# Fitting a minibinder to an immunity protein 63 domain

A lone histidine sits among tyrosines and aliphatic side chains on one helical face of our target, an immunity protein 63 domain-containing protein from Enterobacteriaceae. The structures and effects described here all come from computation, so they are plausible predictions that have not been checked by measurement.

Target sequence: MLTNINDLQKQVDMLVAKIDFPAQSIILHTSPVGDGTPYISFENGKYNYICSERGYEFSRKVTSSIDELLYWIIYDFVHAVAVDYETL

Starting minibinder, 76 residues: MSKEEKIKKRFDELLERLRRKNATAIEAADFVVNFIFKVIARSGLSSEESEKIRAELYQMFIKYLERKRRERAAEQ

Co-folded model of the target and the binder:
């Protein structure tokens, strides 16, 4: 459970380090942040990738595949990088 | 040509097509992430090989974005 998320955080950290991008890391949250930033929960063998803002949940994606969860995490990261390049 | 070299060549062709179409960085990110995950998932590469090629493709995308920023700055 928590071991799987810790392993995922390590994989993400390794990928980010290899990219040699300005000192940003992807921090995986396991409780609501409240600003639209996703967080992860694991229930009944399924990962939930949840976005909420000020206590309101507006997105939930569910999978039993840790590779699919990694895809969603990296997708958000790559998009954030692209947004930075577009606005600067 | 090795499988790894074919993947990188196909990815480079994708980036060049996006540049010719003047795709935004956000639009390009959609295609890039989809390519990286779909191609790697179907490749039959080991976990170690997949991690390496994924990192290389991400680096190619970062260089693509840096080129776009430089070209935009030169036009101003």
């Amino acid at each position: 459970m928590l071991t799987n998320i810790n392993d995922l955080q390590k994989q993400v950290d390794m990928l980010v380090a290899k990219i040699d991008f300005p000192a940003q890391s992807i921090i995986l949250h396991t409780s609501p942040v409240g600003d639209g930033t996703p967080y992860i929960s694991f229930e009944n063998g399924k990962y939930n990738y949840i976005c909420s803002e000020r206590g309101y949940e507006f997105s939930r994606k569910v999978t039993s595949s840790i590779d699919e969860l990694l895809y969603w995490i990296i997708y958000d990261f790559v998009h954030a990088v692209a947004v930075d390049y577009e606005t600067l | 040509m090795s499988k790894e070299e074919k993947i990188k060549k196909r990815f480079d062709e994708l980036l060049e097509r996006l540049r010719r179409k003047n795709a935004t960085a956000i639009e390009a990110a959609d295609f890039v992430v989809n390519f990286i995950f779909k191609v790697i998932a179907r490749s039959g590469l080991s976990s170690e090989e997949s991690e390496k090629i994924r990192a290389e493709l991400y680096q190619m995308f970062i260089k693509y974005l840096e080129r776009k920023r430089r070209e935009r700055a030169a036009e101003q």

Every mutation is in the binder, and each variant is compared with its parent, the best design so far. The starting design has no reliable placement on the target.

## Leucine 65 to tryptophan

Leu65, in the binder's third helix, has no contacts we can assign. If it becomes tryptophan, the binder is predicted to bind less strongly. The placement stays uncertain, so we cannot tell whether the bulky indole is to blame. Leucine stays.

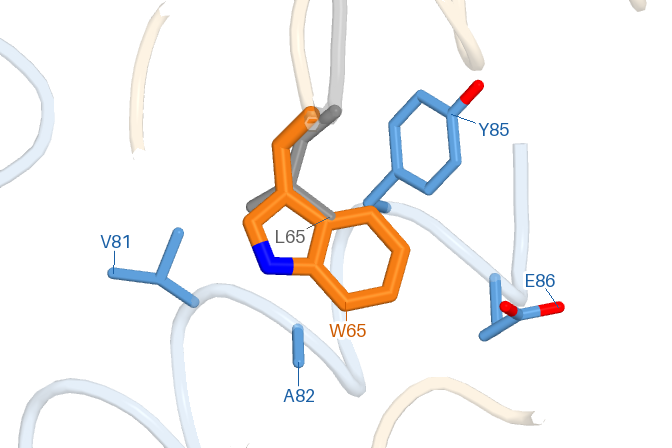
Leucine 65 to tryptophan, with the old side chain in gray, the new one in orange, and target Val81, Ala82, Tyr85 and Glu86 in blue. Each close-up shows one of several predicted models, with close polar atoms joined by dashes; only those that persist from model to model count as bonds in the text.

## Aspartate 30 to tyrosine

Asp30 lies in the binder's second helix, also without a defined partner. The tyrosine variant is expected to show weaker binding than the parent. Trading a small acid for an aromatic ring leaves the complex unresolved, with no contacts to explain the loss, and the mutation is dropped.

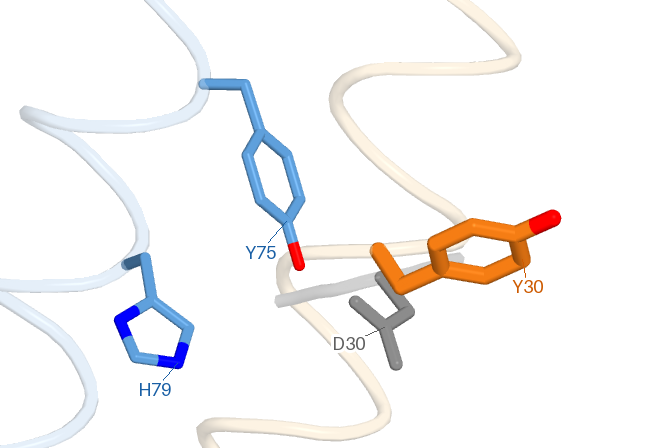
Aspartate 30 to tyrosine, with target Tyr75 and His79.

## Alanine 55 to methionine

Ala55 is on the binder's third helix, its neighbors on the target unknown. With methionine here, the modelled association seems to hold. The longer, flexible side chain does not settle the binder into place, and alanine is kept.

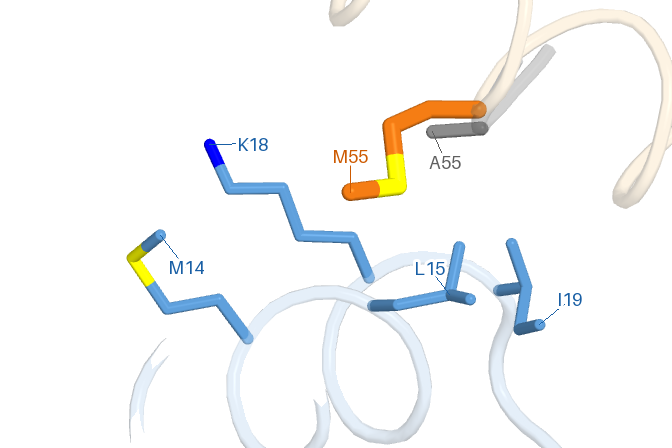
Alanine 55 to methionine, with target Met14, Leu15, Lys18 and Ile19.

## Valine 33 to glutamate

Val33, in the binder's second helix, has no dependable contacts. Swap in glutamate and the binder is expected to bind much like the parent. The docking remains doubtful, so this says little about whether a formed interface would accept the charge. Valine stays.

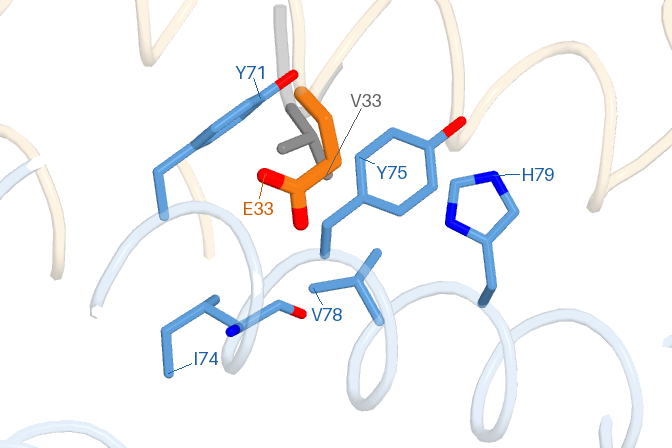
Valine 33 to glutamate, with target Tyr71, Ile74, Tyr75, Val78 and His79.

## Glutamine 59 to leucine

Gln59 is a polar residue on the binder's third helix, again with no assignable partner. The leucine variant's predicted binding parallels the parent's. The added hydrophobic surface brings no definite arrangement and is not carried forward.

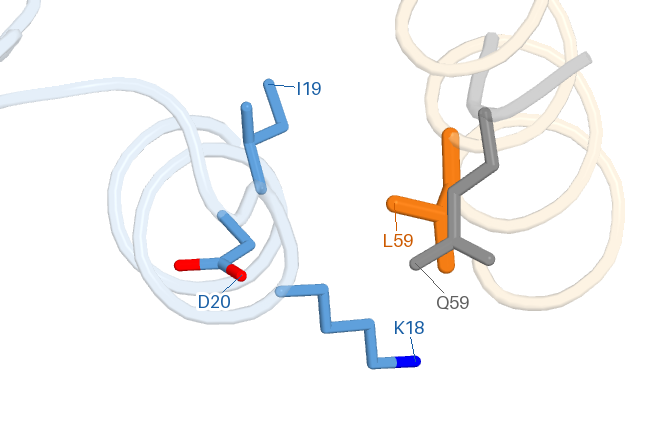
Glutamine 59 to leucine, with target Lys18, Ile19 and Asp20.

## Alanine 25 to leucine

Ala25 sits early in the binder's second helix, with its contacts undefined. Set against the parent, the leucine variant is predicted to bind more weakly. Neither complex is trustworthy enough to show why, and the parent stands.

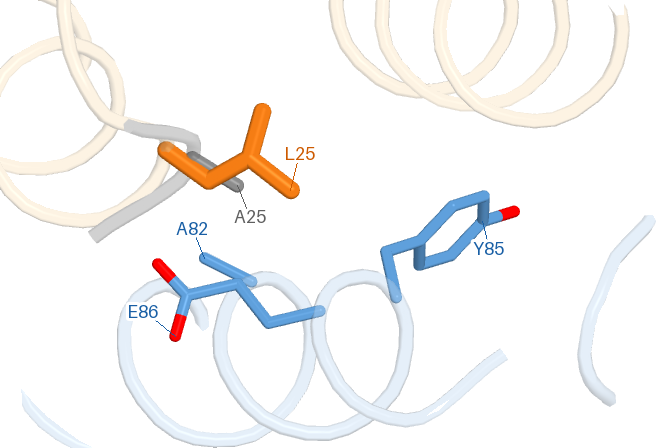
Alanine 25 to leucine, with target Ala82, Tyr85 and Glu86.

## Phenylalanine 61 to tyrosine

Phe61, on the binder's third helix, cannot be placed against the target either. If we add a hydroxyl to make it tyrosine, the binder is expected to bind about as strongly. Its orientation is still unclear, and phenylalanine remains.

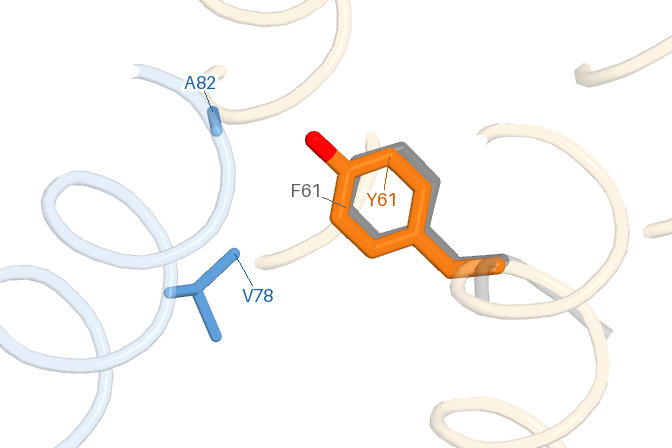
Phenylalanine 61 to tyrosine, with target Val78 and Ala82.

## Alanine 25 to proline and tyrosine 58 to leucine

This variant changes the binder's second and third helices together, at Ala25 and Tyr58, neither of which has established contacts. With proline and leucine in their places, it is predicted to show far stronger binding than the parent.

The binder now takes a definite position, with its Pro25 against target Ala82 and Glu86 and its Leu58 against target Ile19. Proline near the start of a helix may fix the backbone while offering a compact nonpolar surface, and leucine may fit the aliphatic patch better than a large phenol. We cannot divide the credit between them. Both go into the new parent.

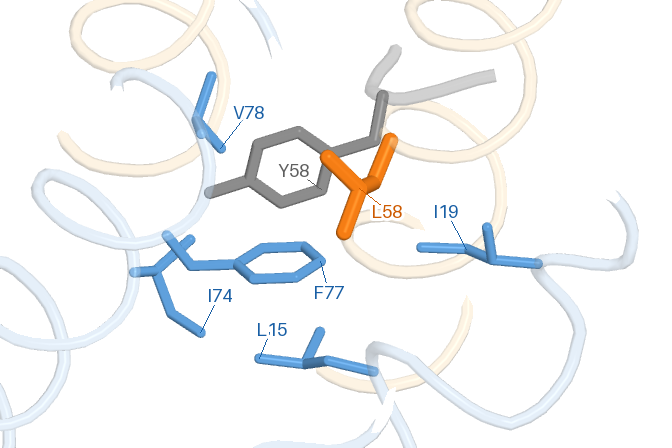
Tyrosine 58 to leucine, with target Leu15, Ile19, Ile74, Phe77 and Val78.

## Proline 25 to valine and leucine 58 to methionine

The binder's Pro25 rests on target Ala82 and Glu86, and its Leu58 on target Ile19. With valine and methionine respectively, the modelled association seems to deteriorate sharply, and the binder loses its defined placement. Both replacements are hydrophobic, so shape or backbone preference probably matters at one or both positions. Proline and leucine stay.

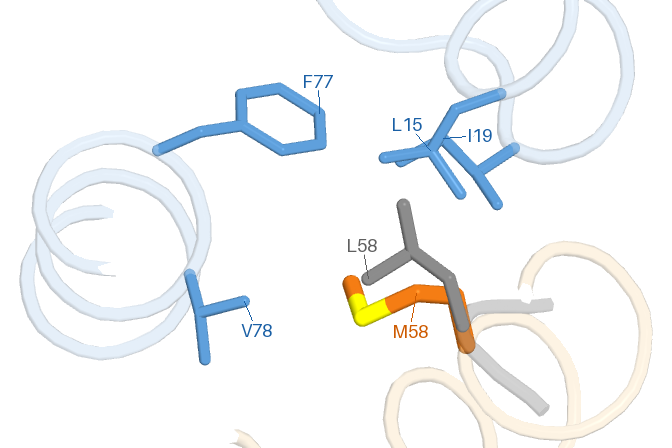
Leucine 58 to methionine, with target Leu15, Ile19, Phe77 and Val78.

## Glutamate 51 to lysine

Glu51, in the binder's third helix, lies against target Gln11. Swap in lysine and predicted binding ends up about where it was. Lysine touches the same glutamine, which suggests that this contact between long side chains cares little about the sign of the charge. The parent is unchanged.

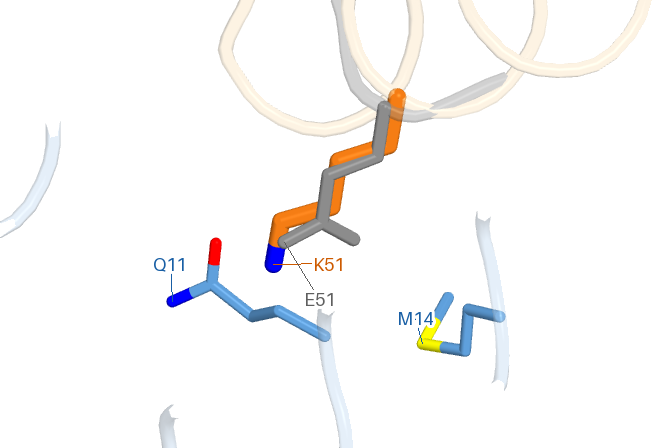
Glutamate 51 to lysine, with target Gln11 and Met14.

## Glutamate 51 to aspartate

Here the binder's Glu51, still against target Gln11, is shortened by one methylene. The aspartate variant outperforms the parent in predicted binding. Asp51 hydrogen-bonds to target Gln11 and packs against both it and Met14. The shorter side chain may present its carboxylate at a better distance, with less flexibility to lose. This becomes the parent.

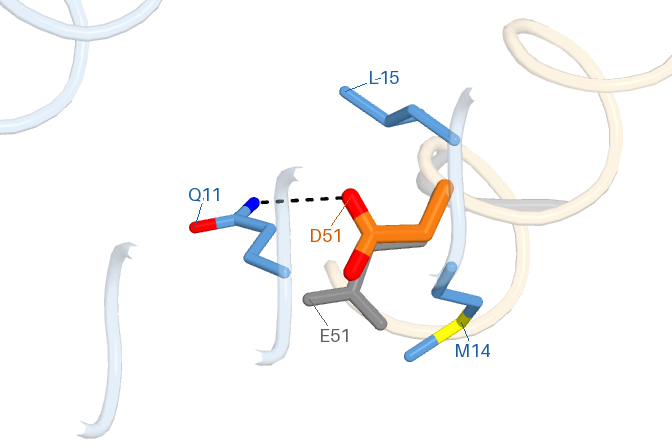
Glutamate 51 to aspartate, with target Gln11, Met14 and Leu15.

## Isoleucine 62 to leucine

Ile62, on the binder's third helix, meets target Ile19. So how does its isomer leucine compare? The variant is predicted to bind far more weakly.

Leu62 still touches target Ile19 and also reaches Phe21, while binder Lys38 picks up target Tyr71, so the contacts do not explain the loss. Moving the branch point may spoil a close fit. Isoleucine is retained.

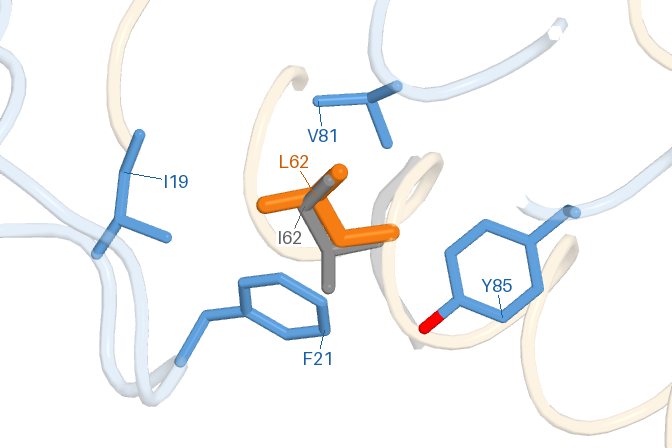
Isoleucine 62 to leucine, with target Ile19, Phe21, Val81 and Tyr85.

## Alanine 55 to leucine

In the present parent, binder Ala55 sits against target Leu15. If it is changed to leucine, the binder is expected to bind much less strongly. No reliable complex remains to inspect, though the forked side chain may be hard to accommodate so near the target helix. Alanine stays.

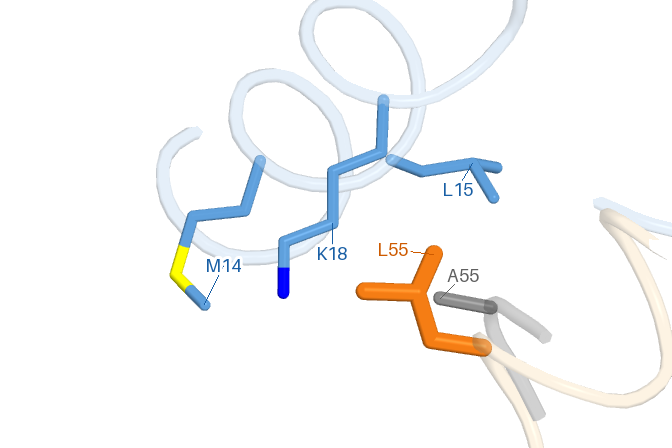
Alanine 55 to leucine, with target Met14, Leu15 and Lys18.

## Serine 47 to lysine

Ser47, early in the binder's third helix, makes no consistent contact with the target. The lysine variant is predicted to bind on par with the parent. Lys47 only grazes target Gln11, as we might expect at the rim of an interface, and is not adopted.

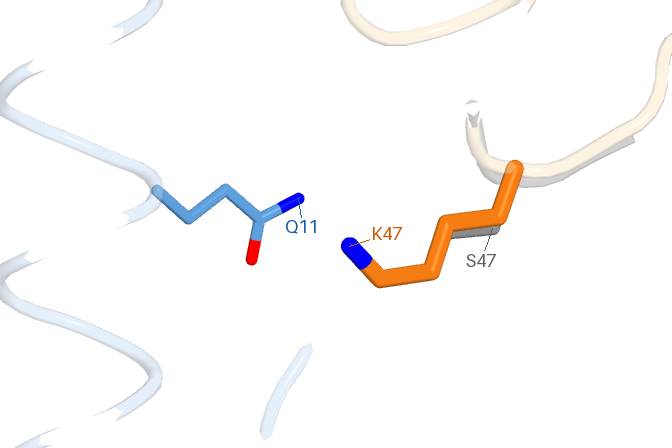
Serine 47 to lysine, with target Gln11.

## Phenylalanine 37 to methionine and aspartate 51 to methionine

Phe37, on the binder's second helix, covers target Leu70, Tyr71 and Ile74, while binder Asp51 hydrogen-bonds to target Gln11 and touches Met14. With methionine at both positions, the computed association seems to hold.

Met37 keeps the ring's partners. Met51 gives up the hydrogen bond and lies against target Gln11, Leu15 and Leu70, and binder Lys38 meets target Tyr71. Nonpolar packing may replace the polar interaction, although one mutation could also be masking the other's cost. Neither is carried forward.

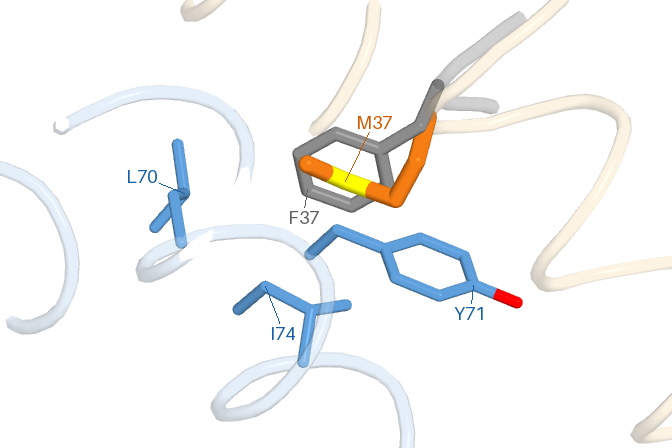
Phenylalanine 37 to methionine, with target Leu70, Tyr71 and Ile74.

## Alanine 55 to histidine

We return to binder Ala55 and its contact with target Leu15. Swap in histidine and the binder is predicted to bind much like the parent.

His55 hydrogen-bonds to the backbone of target Met14 and Leu15 and packs against Leu15 and Ala17, while binder Lys38 again reaches target Tyr71. Size alone therefore cannot explain the leucine result. A flat, polar ring may repay its bulk through hydrogen bonds that leucine cannot make. Methionine is also neutral here, though in a parent with no settled placement. Alanine is kept.

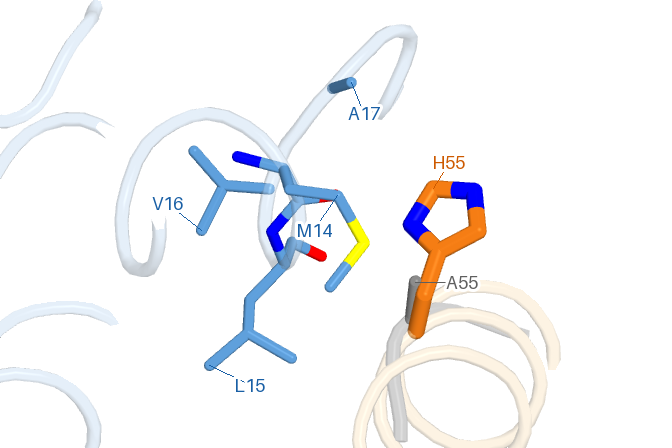
Alanine 55 to histidine, with target Met14, Leu15, Val16 and Ala17.

## Alanine 29 to histidine

Ala29, on the binder's second helix, touches target His79. In predicted binding, the histidine variant outperforms the parent.

His29 spreads across target Tyr75, Val78 and His79 and hydrogen-bonds to the backbone of Tyr75. Elsewhere, the hydrogen bonds from binder Asp30 to target His79 and from binder Glu66 to target Tyr85 disappear, as does the contact of binder Arg69 with target Leu88. The imidazole probably fills space that alanine leaves open, and does so well enough to outweigh those losses. His29 joins the parent.

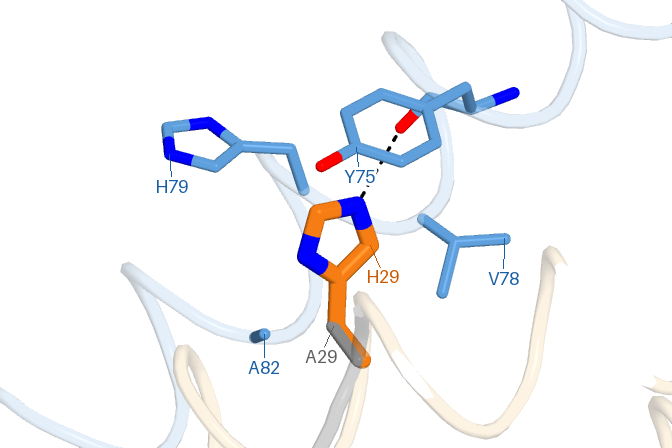
Alanine 29 to histidine, with target Tyr75, Val78, His79 and Ala82.

## Histidine 29 to aspartate

Aspartate now replaces binder His29, the ring that lies across target Tyr75, Val78 and His79 and bonds to the target backbone. Compared with the parent, this variant is expected to bind more weakly.

Asp29 hydrogen-bonds to target Tyr75 and His79 but lacks the ring's packing. Binder Arg72 also loses its hydrogen bonds to the backbone of target Glu86 and Leu88, although binder Lys38 gains target Tyr71. The new bonds probably cannot repay both the lost packing and the cost of stripping water from a carboxylate. Histidine stays.

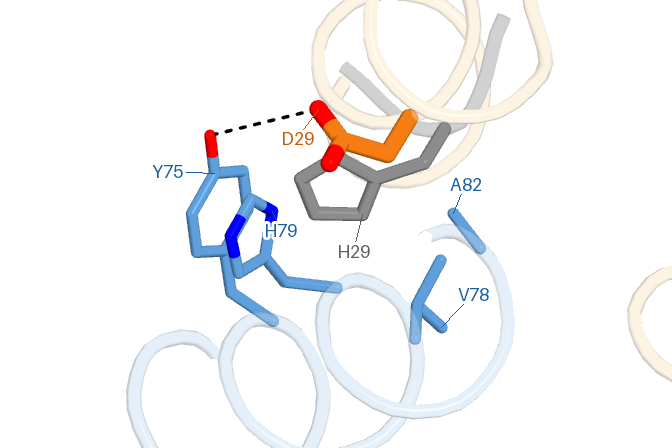
Histidine 29 to aspartate, with target Tyr75, Val78, His79 and Ala82.

## Glutamate 66 to lysine and arginine 69 to histidine

Glu66 and Arg69, late in the binder's third helix, both lean on target Tyr85. If they become lysine and histidine respectively, the binder is predicted to bind about as strongly.

Both new residues keep that contact, and His69 adds target Leu88. Binder His29 gains target Ala82, binder Lys38 meets target Tyr71, and binder Gln59 hydrogen-bonds to the backbone of target Lys18, while binder Arg72 lets go of the backbone of target Glu86. This end of the interface seems able to rearrange at little net cost. The parent is retained.

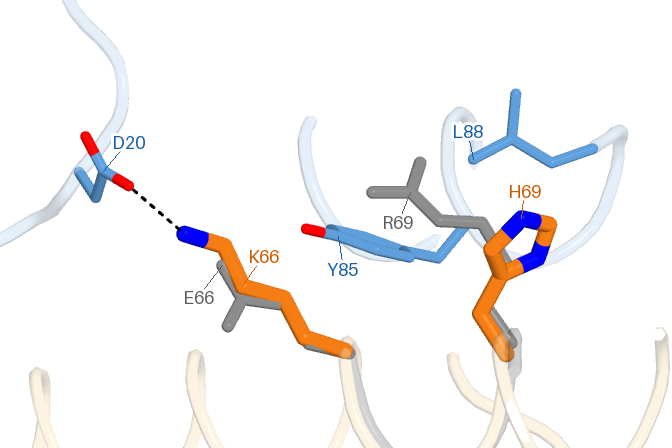
Glutamate 66 to lysine and arginine 69 to histidine, with target Asp20, Tyr85 and Leu88.

## The resulting design and what the target wants

The best design carries alanine 25 to proline, alanine 29 to histidine, glutamate 51 to aspartate and tyrosine 58 to leucine. It is predicted to bind far better than the start, through a well-defined interface.

Final sequence: MSKEEKIKKRFDELLERLRRKNATPIEAHDFVVNFIFKVIARSGLSSEESDKIRAELLQMFIKYLERKRRERAAEQ

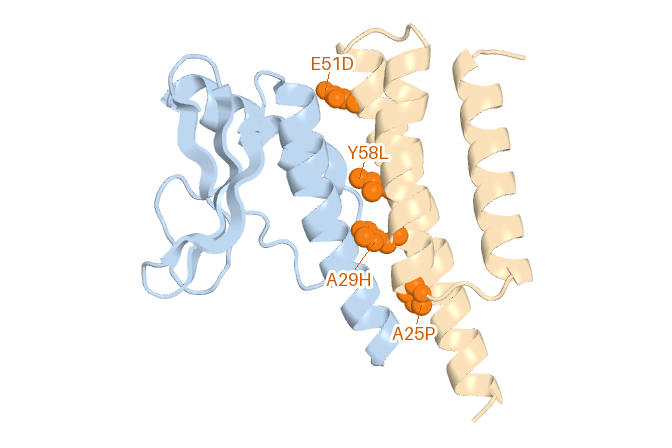
The final complex, with the target in pale blue, the binder in pale orange and the side chains that differ from the start as orange spheres.

The predictions favor two binder helices laid over a largely hydrophobic face. On the second helix, Pro25 and Ile26 cover the area around target Ala82 and Glu86, while His29, Val33 and Phe37 follow the target helix from His79 back to Leu70. Binder Asp30 and Asn34 hydrogen-bond to target Tyr75 and Tyr71, respectively. On the third helix, Ala55, Leu58, Phe61 and Ile62 meet the patch formed by target Leu15, Ile19, Ile74 and Val78, with binder Leu58 now against target Leu15 and Ile74. Binder Leu65, Glu66 and Arg69 gather around target Tyr85. Hydrogen bonds close both ends, from binder Asp51 to target Gln11 and from binder Arg72 to the target's C-terminal backbone.

The strongest predicted preferences in the binder are for proline 25 and leucine 58, taken together, and for isoleucine at 62. Position 29 favors a ring that can both pack and hydrogen-bond. Position 51 favors short aspartate over glutamate, although methionines at 37 and 51 together do about as well. Position 55 accepts alanine or histidine, and peripheral positions 47, 66 and 69 tolerate the changes tried.

The predictions argue against leucine at 55 or 62, aspartate in place of histidine at 29, and valine 25 paired with methionine 58. They favor side chains whose shape suits each patch, since extra contacts or extra hydrophobic surface alone do not reliably improve modelled binding.